Side-chain replacements in an antibody Fv against YcgZ

The target was YcgZ from Pantoea, or possibly one domain of it. The site consisted mostly of helical residues and combined a hydrophobic patch with several basic side chains.

Target sequence: MRQNGLPPSGKTSSLAHYFSQIDHPHQLETLGRIAVEILRENKPVSRRIICLKLIGYLEKATCEEDALHYRELLAMLFSQ

Starting Fv: VH: QITLKESGPTLVKPTQTLTLTCTFSGFSFSSAGAVVSWIRQPPGKALEWLASIYQFAPPKYNPSLKSRLTVTKDTSKNQVVLTMTNMDPVDTATYYCARADLFYLAYWGQGTLVTVSS VL: DIQMTQSPSSLSTSVGDRVTITCRASQDVYYDLAWYQQKPGKAPKLLIRDADDLGSGVASRFSGSGSGTDFTFTISSLQPEDVATYFCQQPGKLPYTFGQGTKLEIK

In silico complex, binder last:
């Protein structure tokens, strides 16, 4: 079934704006995984909940490359 | 119980530098999503966001005031310090520190009125 | 800067009345909108986040709606303790601007 005929939820519409500014493949992959995790927890996929997930990943990061990746995503989502 | 309290001078002269300290308890910057912000309110007027400080990124400043503002933190003392240079009578306001739940200012200090006059 | 314009600037009405306050953003702020209550001499209190998400411990007579540029804050049945100034704020795009407020009084 095609999704184009259904309007996005209100909080999802807010995310569509932030996703349009994040187009690097690794950033899209990370945000996609986070969105699925949030949905599996029966929570709304929102800017705030995504940021909480990123903070959790940043705190658990074991290498500088991953930590920088999560910080860059957080900075983009905070400063728009 | 999250609490915040602003401290510092209540009267400054034009051109002087204002230094305000926010002392907080019930959270630390090591907490996920902890953000401390400074907001001011001139008497009878709208609130104005000044700055926010994070653990994961450099501080953000109101662009119209960025050249005059510095925010630093001392996590061992549970303190955040706002410095604002070249004070002017139009800067007379109640200054608040607040802890944000990321974007939304959920916990506020009581505020401190700072008067700028000769 | 995104200007946040509230309407009306002041309102006087009776206990039990429905109160409606609007907030218009000069640019699209999507669902990034908060409502605060401020009583005289006190710090603001967060009532609503994400346009319609009622804060924990906030009375159910308060609600918010809207998206994009047009937002509405509603008190379903005004109580004496609701006398305050109400502010909208967008926390999405720097600088994070507030509305000038709506002063609510009881007749």
């Amino acid at each position: 079934m095609r999704q184009n005929g259904l309007p996005p939820s209100g909080k999802t519409s807010s995310l569509a704006h932030y996703f349009s500014q994040i187009d690097h493949p690794h950033q899209l992959e990370t945000l996609g995984r986070i969105a699925v995790e949030i949905l599996r927890e029966n929570k709304p996929v929102s800017r705030r909940i995504i940021c909480l997930k990123l903070i959790g990943y940043l705190e658990k990061a074991t290498c500088e490359e991953d930590a920088l990746h999560y910080r860059e995503l957080l900075a983009m989502l905070f400063s728009q | 119980q999250i609490t915040l309290k602003e401290s510092g001078p209540t009267l400054v002269k034009p051109t002087q530098t204002l230094t305000l300290t926010c002392t907080f308890s019930g959270f630390s910057f090591s907490s996920a999503g902890a953000v401390v912000s400074w907001i001011r309110q001139p008497p009878g007027k709208a609130l104005e966001w000044l700055a926010s400080i994070y653990q994961f990124a450099p501080p953000k400043y109101n662009p119209s005031l960025k050249s005059r503002l510095t925010v630093t933190k001392d996590t061992s003392k549970n303190q955040v310090v706002l410095t604002m240079t070249n004070m002017d009578p139009v800067d007379t306001a109640t200054y608040y520190c607040a802890r944000a739940d990321l974007f939304y200012l959920a916990y506020w200090g009581q505020g401190t009125l700072v008067t700028v006059s000769s | 800067d995104i200007q946040m314009t509230q309407s009306p600037s002041s309102l006087s009405t009776s206990v039990g009345d429905r109160v409606t306050i609007t907030c218009r953003a000069s640019q699209d702020v999507y669902y990034d909108l908060a409502w605060y209550q401020q009583k005289p001499g006190k710090a603001p209190k967060l009532l609503i986040r994400d346009a319609d998400d009622l804060g924990s411990g906030v009375a159910s007579r308060f609600s918010g709606s809207g998206s994009g540029t047009d937002f509405t804050f509603t008190i379903s049945s005004l109580q004496p303790e609701d006398v305050a100034t109400y502010f909208c704020q967008q926390p999405g795009k720097l600088p994070y601007t507030f509305g000038q407020g709506t002063k609510l009084e009881i007749k």

All structures and effects described here came from computation, not from laboratory measurement. Residues are numbered sequentially along each chain.

In the starting model, heavy-chain CDR-H2 and CDR-H3 gathered around target F78, while light-chain CDR-L1 lay against target K11, S14, H17 and Y18. Each mutant was compared with the template, the best design up to that point.

1. Heavy-chain A32M/F103R made predicted binding far weaker. In the template, A32 had only grazed target I55 and E59, whereas F103, in CDR-H3, had rested against target R47, R48, C51 and F78. The mutant could not be placed reliably on the target. An arginine facing two arginines was a plausible cause, although the replacements were not tested separately.

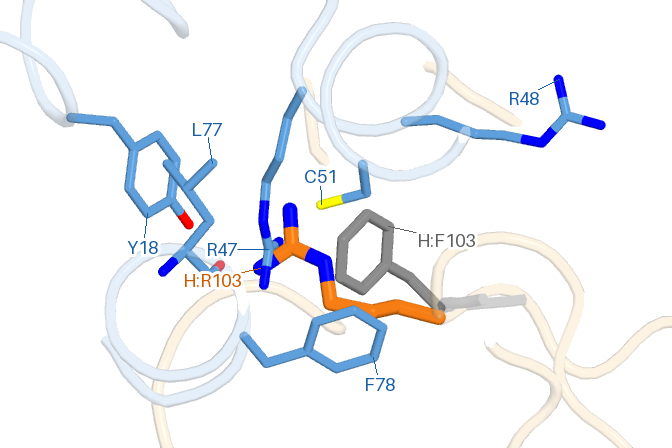
Heavy-chain F103R is overlaid on the template's pose near target R47, R48 and F78, with the old side chain gray, the new one orange and target residues blue. In every panel, a dashed line is a polar contact in that particular model; a bond that most other predictions lack is treated as absent in the text.

2. Heavy-chain Y104D gave higher predicted affinity and became the template. This CDR-H3 tyrosine had made no consistent contact, but the aspartate formed a salt bridge with target R48. Light-chain D50 also paired with that arginine, while heavy-chain D101 exchanged its salt bridge to it for a backbone hydrogen bond. Better compensation of the arginine's charge probably contributed.

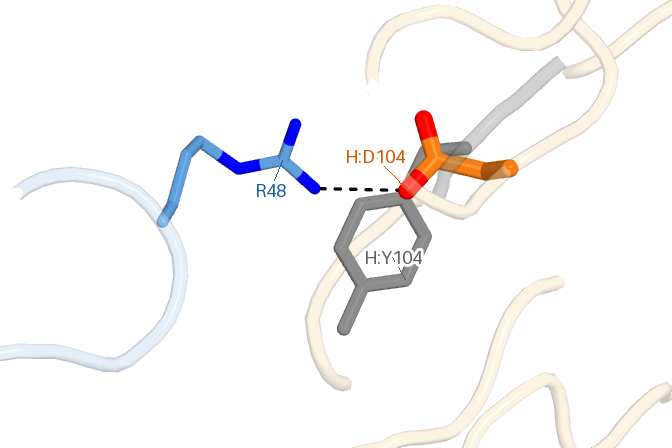
Heavy-chain Y104D is shown beside target R48.

3. With heavy-chain F103D and light-chain D52Y, predicted affinity was much lower. No dependable complex emerged. The pair removed both the CDR-H3 ring and a CDR-L2 salt bridge to target K11, and either loss could have mattered.

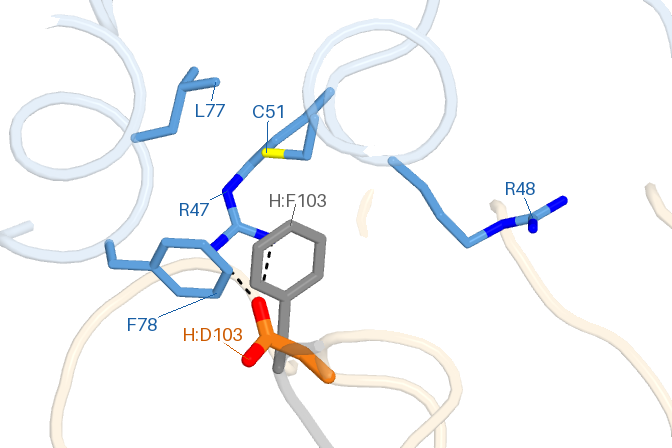
Heavy-chain F103D appears among target R47, R48, C51 and F78.

4. Heavy-chain D101W with light-chain G92L weakened predicted binding. The tryptophan reached target L52 but gave up the backbone hydrogen bond to target R48. In CDR-L3, the leucine kept glycine's backbone hydrogen bond to target Y18 and added packing there, while light-chain D32 lost its hydrogen bond to that tyrosine. The extra nonpolar contact apparently did not repay the polar losses.

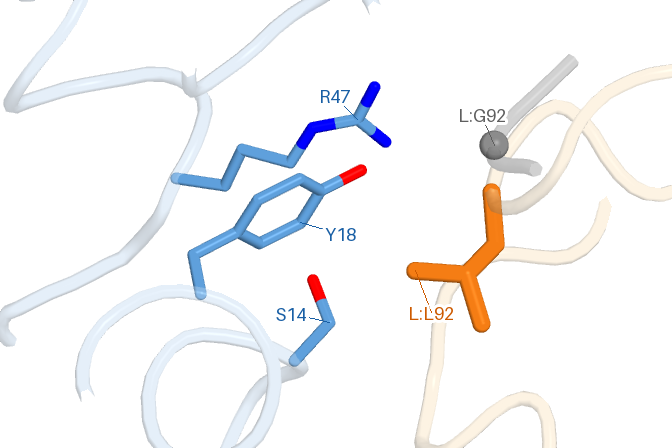
Light-chain G92L is drawn with target S14, Y18 and R47.

5. Heavy-chain D104E with light-chain Y96N left predicted affinity about the same, and the template was retained. Glutamate preserved the salt bridge to target R48. The CDR-L3 asparagine lost the tyrosine's hydrogen bond to the backbone of target F78, suggesting that this bond was dispensable here.

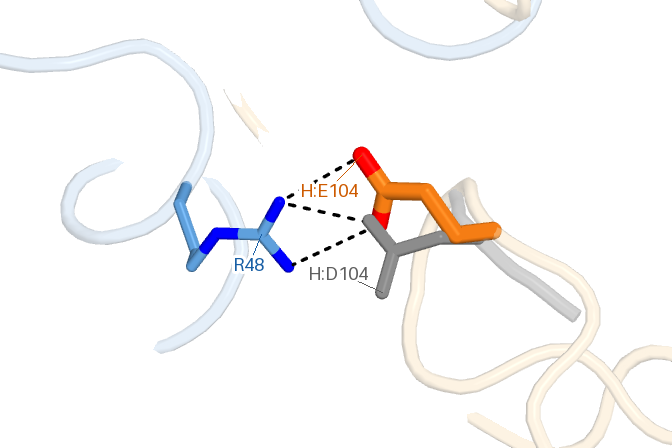
Heavy-chain D104E is shown next to target R48.

6. Combining heavy-chain F103V with light-chain D50W lowered predicted affinity sharply. The mutant had no trustworthy bound model. Valine is hydrophobic but may have been too small to stand in for the ring. Tryptophan, meanwhile, replaced a CDR-L2 aspartate that had made a salt bridge to target R48 and a backbone hydrogen bond to target K11, so the blame could not be assigned.

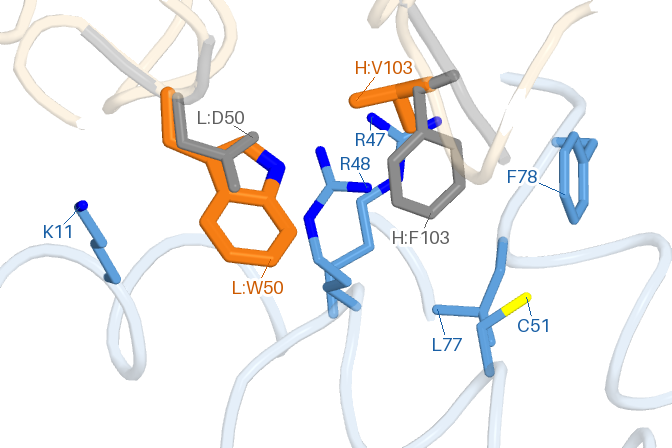
Heavy-chain F103V and light-chain D50W are overlaid on the template's pose near target K11, R47, R48 and F78.

7. Heavy-chain S31K made no appreciable difference to predicted binding and was not kept. Serine and lysine alike only brushed target E59 from this CDR-H1 position. Bringing an opposite charge nearby was not enough to create a salt bridge.

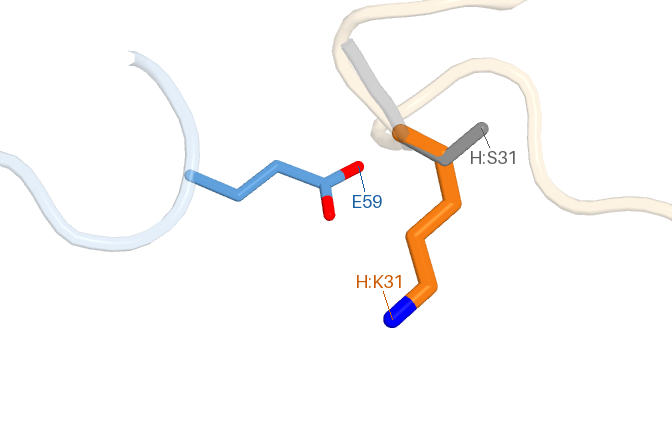
Heavy-chain S31K appears with target E59.

8. For heavy-chain F103E, predicted binding was far weaker. Again no reliable complex was obtained, and this time a single replacement was responsible. Although glutamate might seem suited to target R47 and R48, the phenylalanine had packed against both, as well as target C51 and F78. Together with the arginine, aspartate and valine mutants, this suggested a need for a large nonpolar surface.

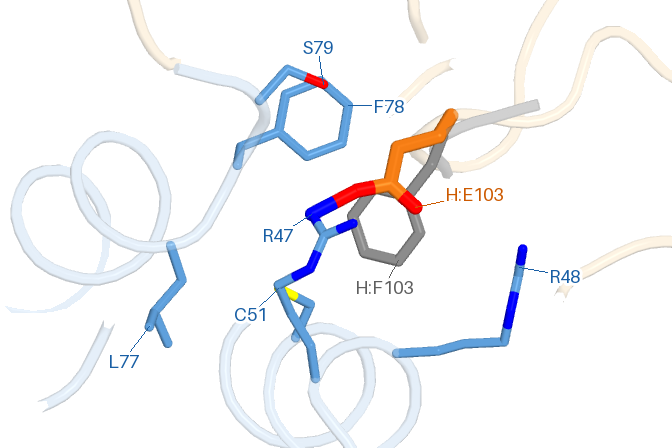
Heavy-chain F103E is drawn among target R47, R48, C51 and F78.

9. Light-chain D32Y/P91N strengthened predicted binding, and both replacements entered the template. D32, in CDR-L1, had made a hydrogen bond to target Y18 and a salt bridge to target R47. The tyrosine instead hydrogen-bonded to target S14 and lay against all three residues. In CDR-L3, N91 kept the backbone hydrogen bond to target R47 and added another hydrogen bond to it. These gains presumably outweighed the lost salt bridge, but neither replacement could be credited alone.

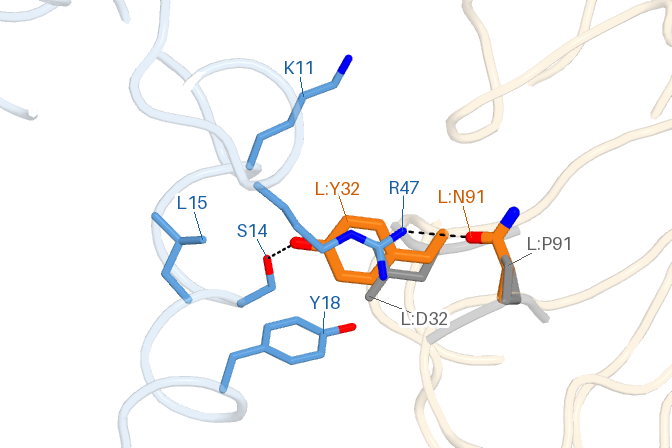
Light-chain D32Y/P91N is shown with target S14, Y18 and R47.

10. Heavy-chain F56A with light-chain D52W gave lower predicted affinity. F56, in CDR-H2, had covered target R71, L74, A75 and F78, a surface that alanine scarcely reached. D52 had no steady contact in this template, and the tryptophan met target residues G5 to P8. That new packing seemingly could not make up for the missing ring.

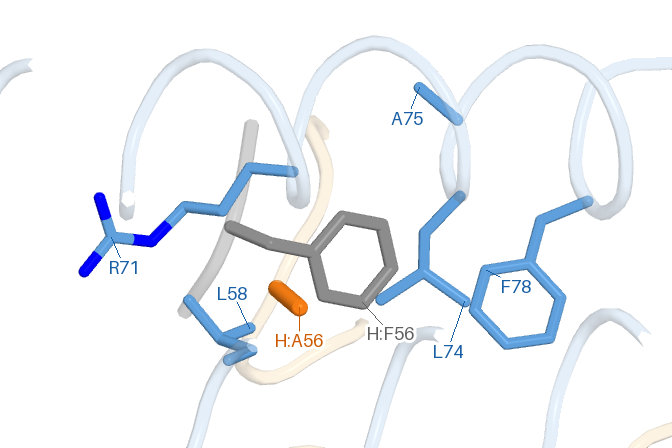
Heavy-chain F56A appears beside target L58, R71, L74, A75 and F78.

11. Heavy-chain F56K made predicted binding much weaker. Lysine gave up the ring's contacts and leaned on target L58 instead, while heavy-chain A32 lost its packing on target L58 and its backbone hydrogen bond to target E59. As with alanine, the loss of aromatic packing was probably costly, and a charge on this largely nonpolar patch may have added a penalty.

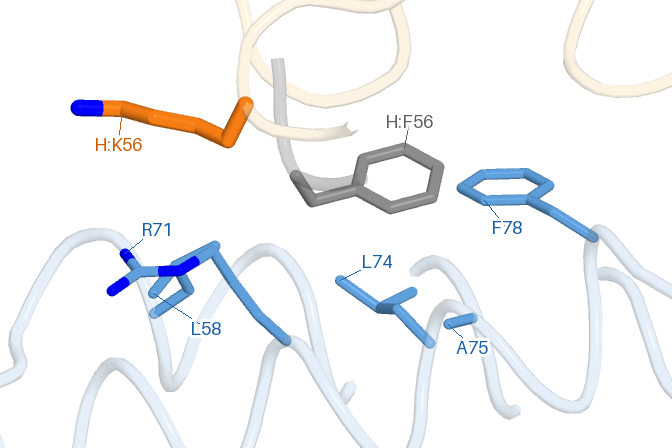
Heavy-chain F56K is drawn with target L58, R71, L74, A75 and F78.

12. With heavy-chain D104E alone, predicted affinity was essentially unchanged, so aspartate stayed. Both acids formed the salt bridge to target R48, implying that charge mattered more than side-chain length.

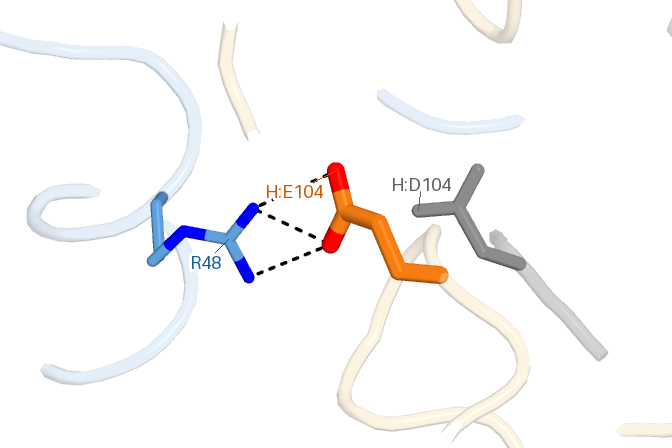
Heavy-chain D104E is shown with target R48.

13. Light-chain R49K had little effect on predicted binding and was set aside. This framework arginine had touched target R48 despite their like charges. Lysine lost the packing but kept a positive charge nearby, so any repulsion probably remained.

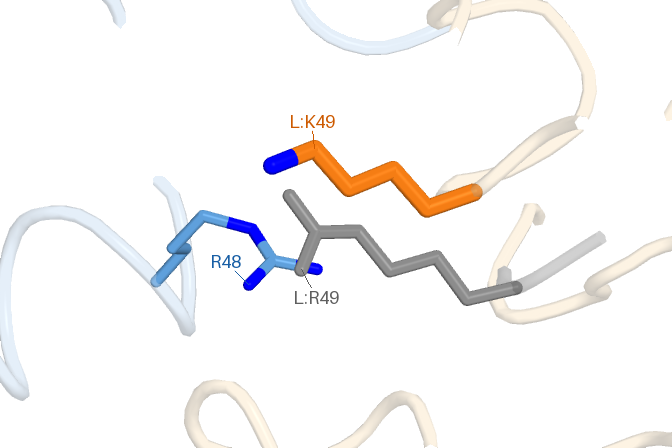
Light-chain R49K appears next to target R48.

14. After light-chain Y31N, predicted affinity stayed about level, and the template stood. The CDR-L1 tyrosine had rested on target K11, whereas asparagine found no lasting partner. That contact apparently contributed little.

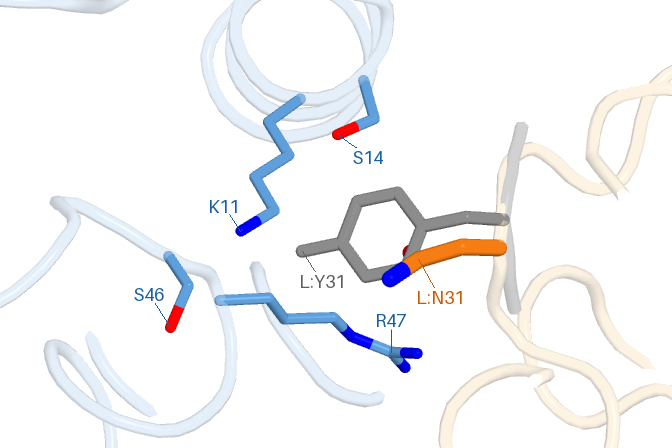
Light-chain Y31N is drawn with target K11, S14, S46 and R47.

15. Heavy-chain Q55S with light-chain Y32H produced stronger predicted binding and became the template. Neither glutamine nor serine made a steady target contact from this CDR-H2 position. Histidine reproduced the tyrosine's hydrogen bond to target S14 and its packing against target S14, Y18 and R47. The contacts therefore did not explain the gain or show which replacement caused it.

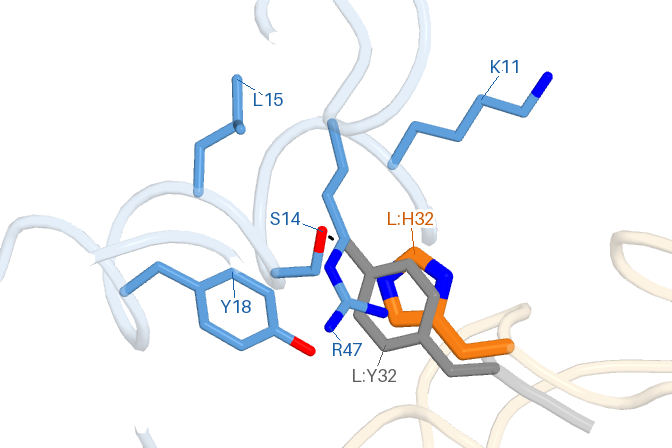
Light-chain Y32H is shown among target S14, Y18 and R47.

Mutant 15 was the best design overall, differing from the start by heavy-chain Q55S/Y104D and light-chain D32H/P91N. Its predicted binding was far stronger than that of the starting Fv, and its interface was modelled with confidence.

Final Fv: VH: QITLKESGPTLVKPTQTLTLTCTFSGFSFSSAGAVVSWIRQPPGKALEWLASIYSFAPPKYNPSLKSRLTVTKDTSKNQVVLTMTNMDPVDTATYYCARADLFDLAYWGQGTLVTVSS VL: DIQMTQSPSSLSTSVGDRVTITCRASQDVYYHLAWYQQKPGKAPKLLIRDADDLGSGVASRFSGSGSGTDFTFTISSLQPEDVATYFCQQNGKLPYTFGQGTKLEIK

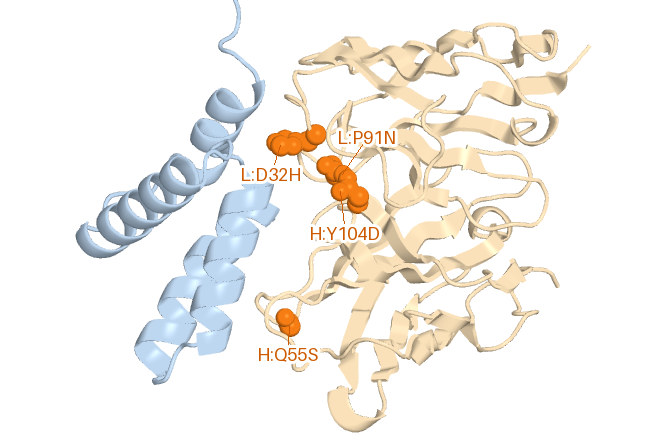
The whole final complex is shown with the target pale blue, the Fv pale orange and the side chains that differ from the start as orange spheres.

Against this target, the predictions favored an aromatic core, with heavy-chain F103 against target R47, R48, C51 and F78, and heavy-chain F56 against target R71, L74, A75 and F78. Beside it, they favored an acid of either length at heavy-chain position 104 to pair with target R48. A hydrogen-bonding ring at light-chain position 32, facing target S14, Y18 and R47, was favored in combination with light-chain N91, and did best as histidine alongside heavy-chain S55. The replacements to avoid were charged side chains at either core phenylalanine and, on the less certain evidence of double mutants, small ones there or added bulk at heavy-chain 101 together with light-chain 92.